# Nanobody mutants against a Methanobrevibacter metal-binding protein

The target was a metal-binding protein from Methanobrevibacter.

Target sequence: MCDKIALVSCSGLSPLGLVVRAASVELALENENIVAACITEYSAQPNNCSPILDDAKIVTITGCTDDCASVILNDKDVNAIKNISADAIVKAYDLNPLDAVRLDDDGEKAVEILKKYILKELENI

Starting nanobody, numbered sequentially along the chain: DVQLVESGGGLVQPGGSLRLSCAASESLPDDEELAWYRQGPGEQRELVAVILEDGSLNYADSVKGRFTISRDNAKNMVYLLMSNLRPEDTAVYYCNRLAQGPWGQGTQVTVSS

Computed backbone of the complex, before any changes:
Amino acid sequence: MCDKIALVSCSGLSPLGLVVRAASVELALENENIVAACITEYSAQPNNCSPILDDAKIVTITGCTDDCASVILNDKDVNAIKNISADAIVKAYDLNPLDAVRLDDDGEKAVEILKKYILKELENI
Amino acid sequence: DVQLVESGGGLVQPGGSLRLSCAASESLPDDEELAWYRQGPGEQRELVAVILEDGSLNYADSVKGRFTISRDNAKNMVYLLMSNLRPEDTAVYYCNRLAQGPWGQGTQVTVSS
Repeated sequence: MCDKIALVSCSGLSPLGLVVRAASVELALENENIVAACITEYSAQPNNCSPILDDAKIVTITGCTDDCASVILNDKDVNAIKNISADAIVKAYDLNPLDAVRLDDDGEKAVEILKKYILKELENI
Repeated sequence: DVQLVESGGGLVQPGGSLRLSCAASESLPDDEELAWYRQGPGEQRELVAVILEDGSLNYADSVKGRFTISRDNAKNMVYLLMSNLRPEDTAVYYCNRLAQGPWGQGTQVTVSS
């Protein structure tokens, strides 16, 4: 049985949060070894997560510089093996998602770029 | 992970120039995306300049036209040439991959009259 990778995100309600959520869920749908989880669910009741998440390698994806997911996980003695800053990636490609409800053109591009970066970083695990 | 060590910071007068250097502990792929970040007092760390995988360069609006990022793959070095420095450029400067590995200690740049 292959090891599972959990993409744990702190997305909020921003346009960047939508990008992070979309990228995470799309990768989970496309890859049997990847699960997507919201840090809020993990923070409130870790036992609400699937048993696979409890055994998974954790990669955090943050849509802000506060890195809420890492702080919350560390408080529960759970260490992520990798953290990916969506904000830095989106800015590096001069993208500016503006719509928090639906992916606009920059949001769609940001999702594809973020997915590429996540997969690239997962190859190093 | 690759370790990246910053150097070249210092005290400089407004309008002055500095060149920051970043030494990588091991060879990086030619298409590895490399960046400089900075963090001013009481501020969040922000992206300043980046070399993208296709070799194109991008910069924060606040530094466009004043800063130049470059790399020397033979020496495993990344540089940031800073010109026409302003007091608001005062910060600790960090080098990292765009996908952000471990942070180094950074190098302090202080722009003061």

All structures and binding outcomes here were computed, and none was measured.

## E32Y + L52Y + L98M

With E32Y + L52Y + L98M, the modelled complex seemed more loosely bound than with the starting design, which remained the reference. Originally, E32 formed a salt bridge with target K120, L52 lay against target A92 and Y93, and L98 against target A88, I89, A92 and Y117. The mutant could not be placed reliably, so lost charge pairing and crowding were only possible explanations.

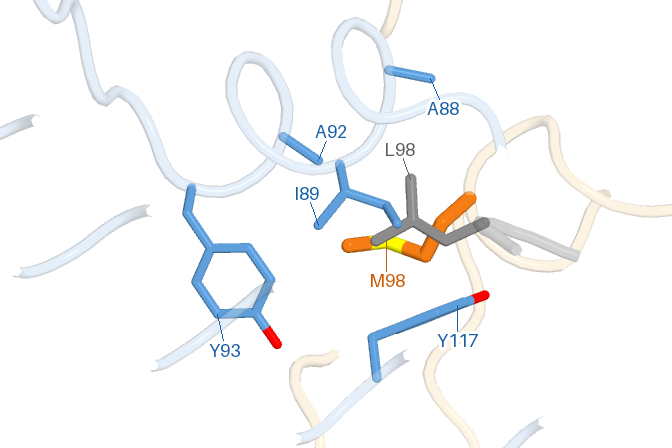
L98M beside target A88, I89, A92, Y93 and Y117, with the old side chain gray, the new one orange and target residues blue. Each close-up shows one of several predicted models, with close polar atoms joined by dashes; only those that persist from model to model count as bonds in the text.

## L52N + E53Y + N58R

The predicted effect of L52N + E53Y + N58R on binding was strongly negative. These CDR2 changes replaced a hydrophobic contact, the acid paired with target K116, and the amide hydrogen-bonded to the backbone of target A92. No dependable pose emerged to show which mattered most.

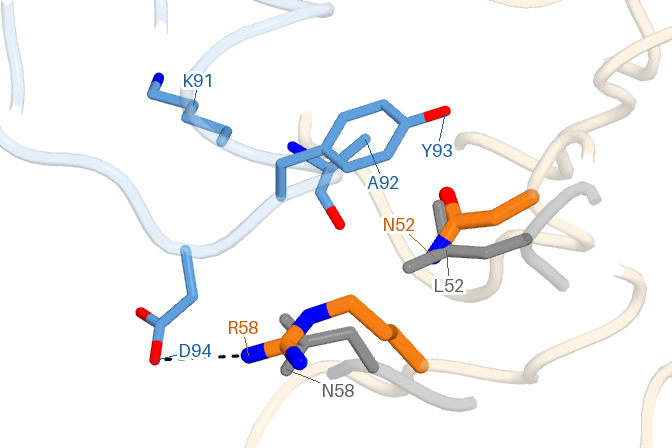
N58R and L52N near target K91, A92, Y93 and D94.

## E32D + G101I

Taken as a pair, E32D + G101I appeared to favor binding in the model, and this mutant became the reference. The shorter D32 kept the salt bridge to target K120, and binder D31 joined it. G101 had made no steady contact, whereas I101 rested against target N83 and S85 and formed a backbone-to-backbone hydrogen bond with that N83.

Isoleucine favors extended backbones and may have helped CDR3 pair with the target strand, although neither change was tested alone. Elsewhere, N58 and L98 gained hydrogen bonds to target D94 and Y117 respectively, while E33 lost its hold on that tyrosine.

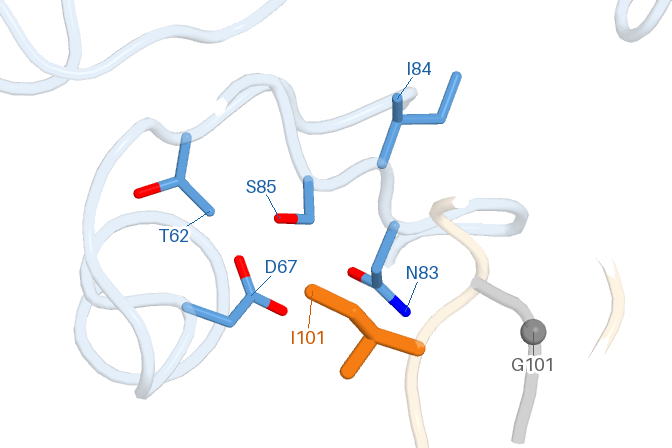
G101I with target T62, D67, N83, I84 and S85, the old binder laid onto the new pose.

## D31Q + D32T + A99E

Against the reference, D31Q + D32T + A99E was predicted to make a far poorer binder. Both acids paired with target K120 were gone, and a larger, charged side chain replaced the alanine tucked against target I89 and Y117. Either could have been costly, but the new pose was too uncertain to tell.

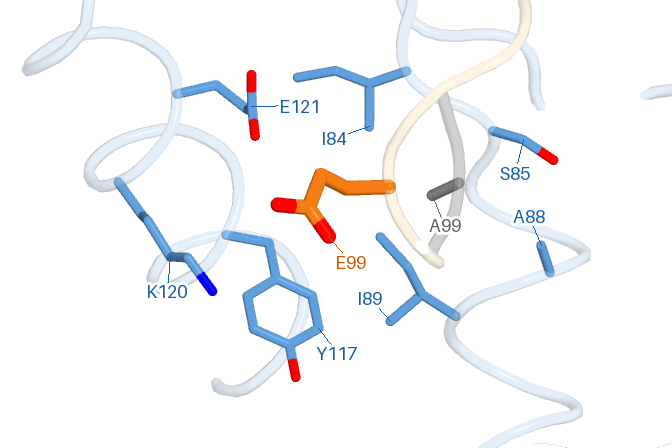
A99E among target I84, S85, A88, I89, Y117, K120 and E121.

## N58R + A99G + I101S

The N58R + A99G + I101S mutant's predicted affinity decreased. R58 only grazed target A92 and D94, where N58 had made hydrogen bonds. G99 kept the backbone bond to target S85 but had no methyl group to set against target I89 and Y117, and S101 hardly reached target N83. Binder L47, V50 and L52 also lost packing, suggesting a generally looser fit.

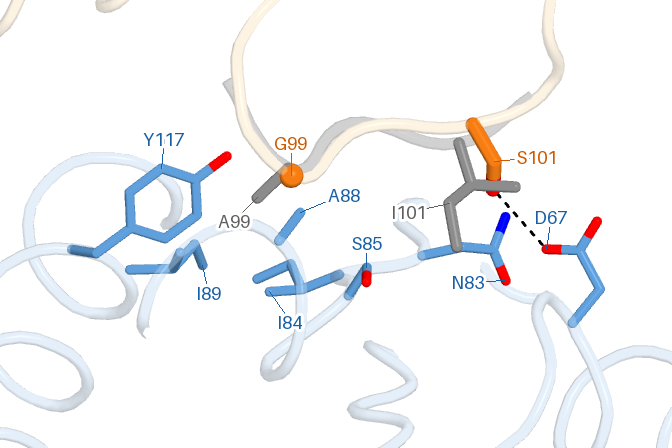
A99G and I101S with target D67, N83, S85, I89 and Y117.

## E53P + L98I

With E53P + L98I, the computed complex seemed less tightly bound. Proline could not maintain the salt bridge to target K116, and I98 retained target I89 and A92 but lost target A88. Binder E33 replaced D31 as a partner of target K120, and N58 lost its bond to target D94. The missing charge at position 53 was one plausible cause.

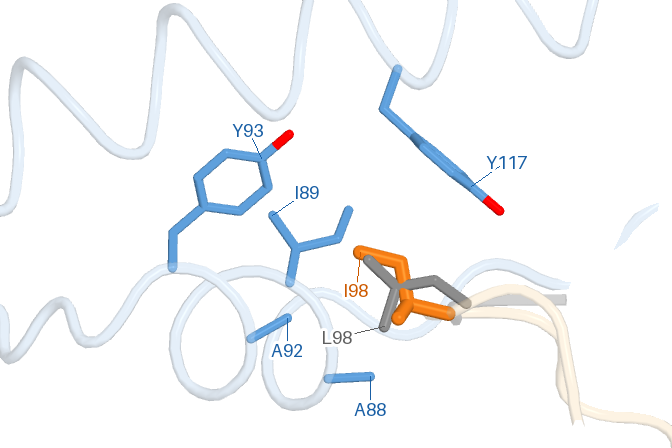
L98I beside target A88, I89, A92, Y93 and Y117.

## E33D + Q100V

The computed effect of E33D + Q100V on binding was negative. D33 hydrogen-bonded to target Y93 and Y117, where E33 had engaged only the former. V100 traded glutamine's hydrogen bonds to target Y117 and E121 for packing against that glutamate. Binder D1 gained a salt bridge to target K82, while N58 lost its bond to target D94. These mixed shifts did not clearly explain the decline.

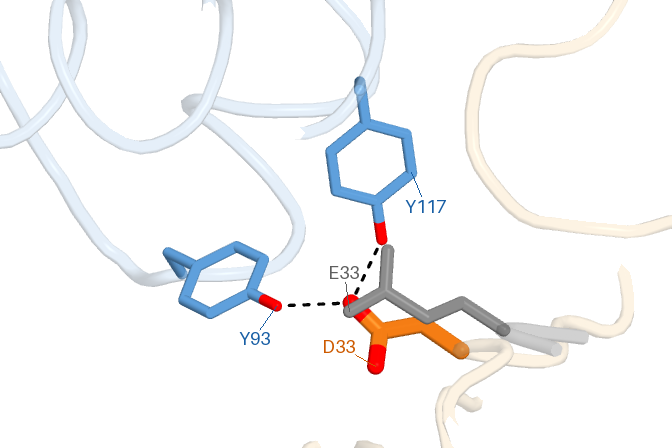
E33D with target Y93 and Y117.

## R97K + A99S

Taken together, R97K + A99S appeared to disfavor binding in the prediction. K97 kept the salt bridge to target E121 and no longer sat near the like-charged target K82. S99 preserved alanine's contacts and added a hydrogen bond to the backbone of target S85, though L98 lost its contact with target I89. Burying a hydroxyl may have carried a cost, but the contacts offered little explanation.

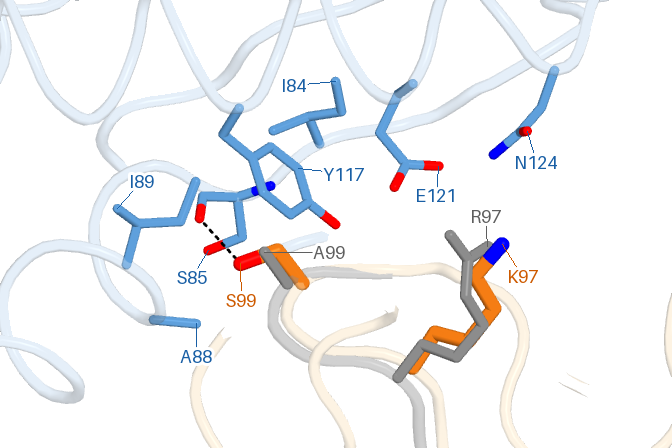
A99S and R97K with target S85, I89, Y117, E121 and N124.

## E33K + L52I + E53S

Compared with the reference, E33K + L52I + E53S was predicted to leave a much poorer binder. E33 and L52 had both touched target Y93, and E53 had paired with target K116. There was no trustworthy pose, but removing two acids and adding a lysine probably suited the surface around target K116 and K120 badly.

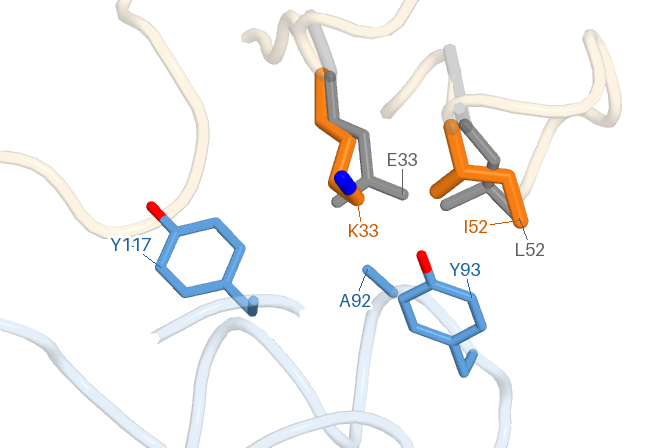
L52I and E33K near target A92, Y93 and Y117.

## L52F + R97K

The L52F + R97K mutant's predicted affinity was roughly maintained, and the reference stayed unchanged. F52 covered target A92 and Y93 as leucine had. K97, like arginine, paired with target E121 while lying near target K82. The salt bridges from binder D31 and E53 disappeared without evident net cost. Tolerance of R97K here hinted that A99S had been the liability in R97K + A99S.

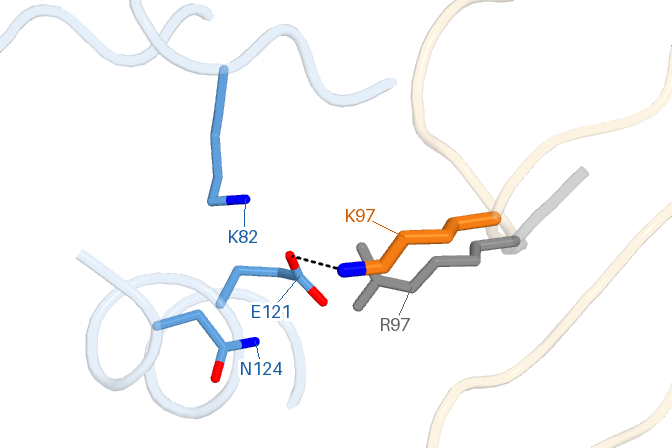
R97K with target K82, E121 and N124.

## R97H + A99K + I101H

With R97H + A99K + I101H, the modelled complex seemed far more loosely bound, and its geometry was uncertain. A mostly neutral histidine would poorly replace the salt bridge from R97 to target E121. Lysine may not have fitted alanine's place against target I89 and Y117, and H101 may have disturbed the pairing with target N83.

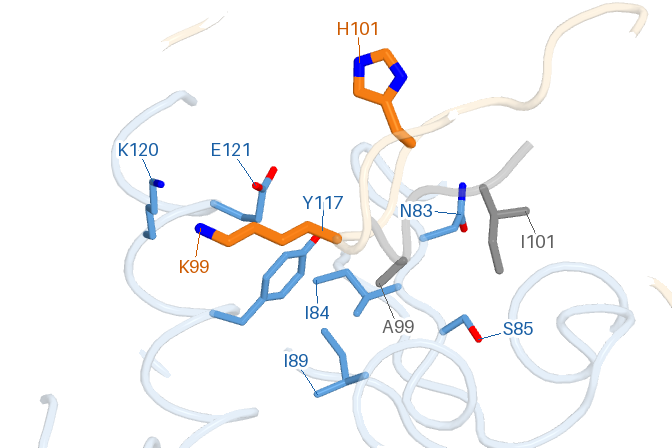
A99K and I101H with target N83, S85, I89, Y117 and E121, the mutant laid onto the reference pose.

## A99H + Q100K + I101L

The predicted effect of A99H + Q100K + I101L on binding was sharply negative. This CDR3 stretch had bonded to the backbone of target N83 and S85 and, through Q100, to target Y117 and E121. No reliable arrangement was found. Like glutamate and lysine, histidine at position 99 accompanied a large loss, suggesting limited room there.

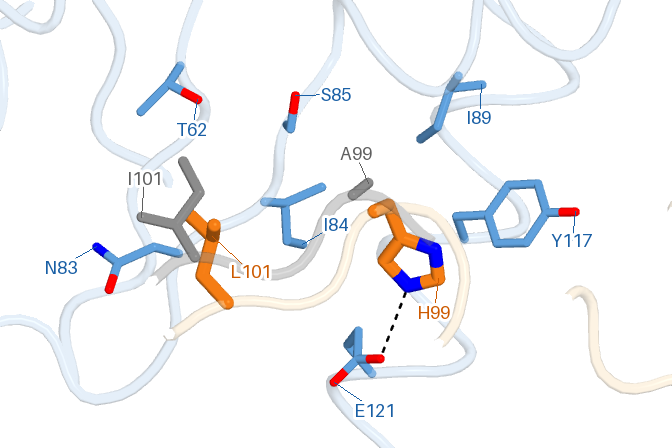
A99H and I101L with target T62, N83, S85, I89 and Y117.

## V50I + N58R

As a pair, V50I + N58R appeared to weaken predicted binding. R58 formed a salt bridge with target D94 in place of asparagine's hydrogen bond, and bonded to the backbone of target K91 and A92. However, I50 only brushed target A92, where valine had packed. Binder L47 and L52 lost packing, D31 lost its salt bridge, and D32 approached the like-charged target E121. These costs apparently outweighed the new charge pair.

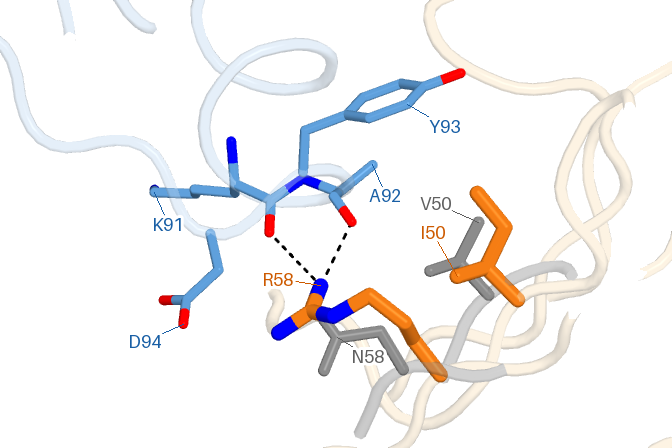
N58R and V50I beside target K91, A92, Y93 and D94.

## E33D + N58D

Against the reference, E33D + N58D was predicted to give a far weaker binder, with no credible pose. E33 had engaged target Y93, a hydrogen bond that D33 had preserved in an earlier mutant. Suspicion therefore fell more on N58D, which turned a hydrogen-bond partner of target D94 into a potentially repulsive acid.

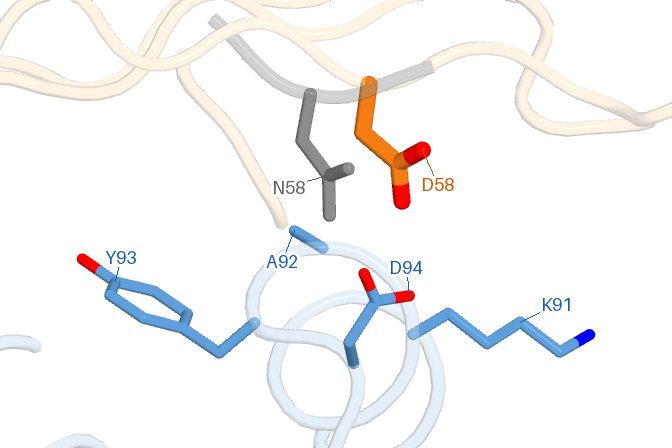
N58D near target K91, A92, Y93 and D94.

## D31F + V50I

The D31F + V50I mutant's computed affinity decreased. D31 had held target K120 by a salt bridge and a backbone hydrogen bond, whereas F31 found no lasting contact. E33 took up that lysine, apparently without compensating fully. As before, I50 scarcely met target A92, and L47 came away from target K91.

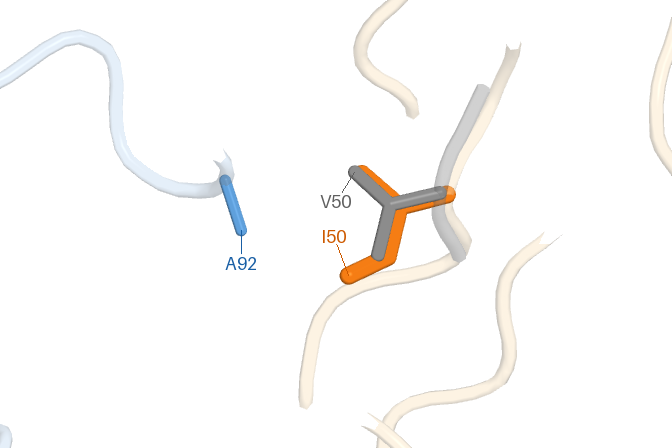
V50I beside target A92.

## V50M + N58W

With V50M + N58W, the predicted complex seemed much more loosely bound. V50 had rested on target A92, and N58 had hydrogen-bonded to target A92 and D94. Tryptophan may have been too bulky for asparagine's site, but the mutant's placement was too doubtful to confirm this.

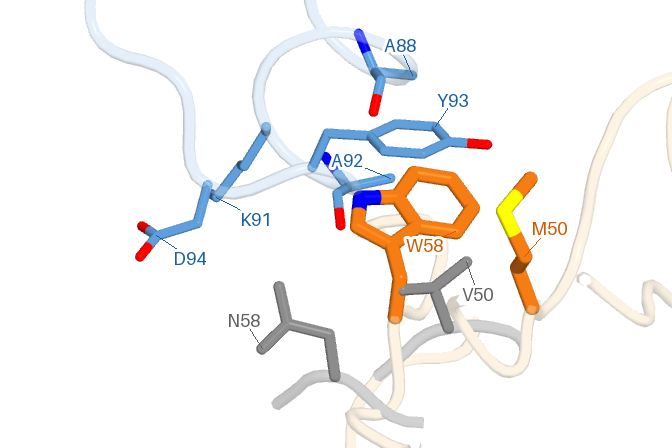
N58W and V50M with target A88, K91, A92, Y93 and D94.

## V50W + L98V + Q100L

Taken together, V50W + L98V + Q100L appeared to favor binding in the model, and this mutant became the reference. W50 kept the packing on target A92 and added a hydrogen bond to its backbone, which valine's side chain could not donate. V98 lay against target Y117, leaving leucine's contacts with target A88, I89 and A92. L100 exchanged glutamine's hydrogen bonds for packing on target E121.

Binder D1 paired with target K82, and A99 and I101 gained backbone hydrogen bonds, while N58 lost its bonds. The smaller residue at 98 may have made room for tryptophan, but no mutant isolated these changes.

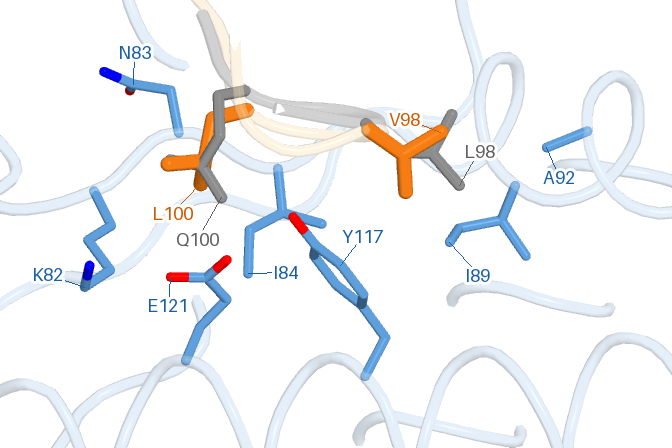
L98V and Q100L with target K82, N83, I89, A92, Y117 and E121.

## E32D + V50W + L98V + Q100L + G101I

The best design carried these five changes. It was predicted to bind far better than the start, with moderate confidence in its interface.

Final sequence: DVQLVESGGGLVQPGGSLRLSCAASESLPDDDELAWYRQGPGEQRELVAWILEDGSLNYADSVKGRFTISRDNAKNMVYLLMSNLRPEDTAVYYCNRVALIPWGQGTQVTVSS

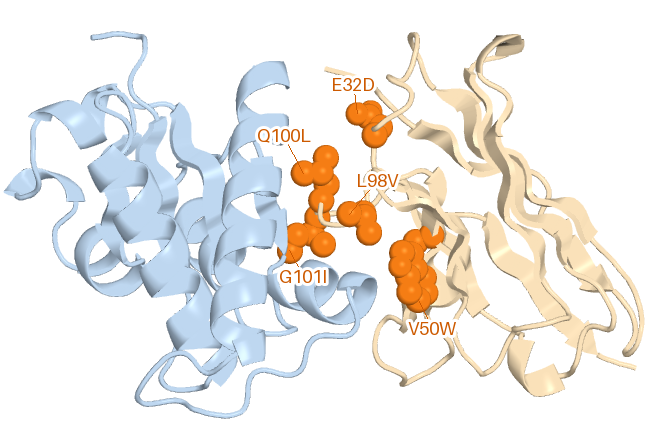
The final complex, target pale blue and binder pale orange, with side chains that differ from the start as orange spheres.

## What the predictions favored

The predictions favored a CDR3 whose backbone paired with target N83 and S85, with isoleucine at binder position 101 and a small alanine at 99 against target I89 and Y117. A positive residue at 97 suited target E121. Tryptophan at 50, facing target A92, was favored in combination with V98 and L100. Acids at 31, 32 and 53 complemented target K120 and K116, while E33 and a hydrophobic residue at 52 engaged target Y93.

Changes to avoid included large or charged residues at 99, removal of the CDR1 and CDR2 acids, isoleucine at 50, and arginine, aspartate or tryptophan at 58. Every mutant combined several changes, so these single-position preferences remained inferences.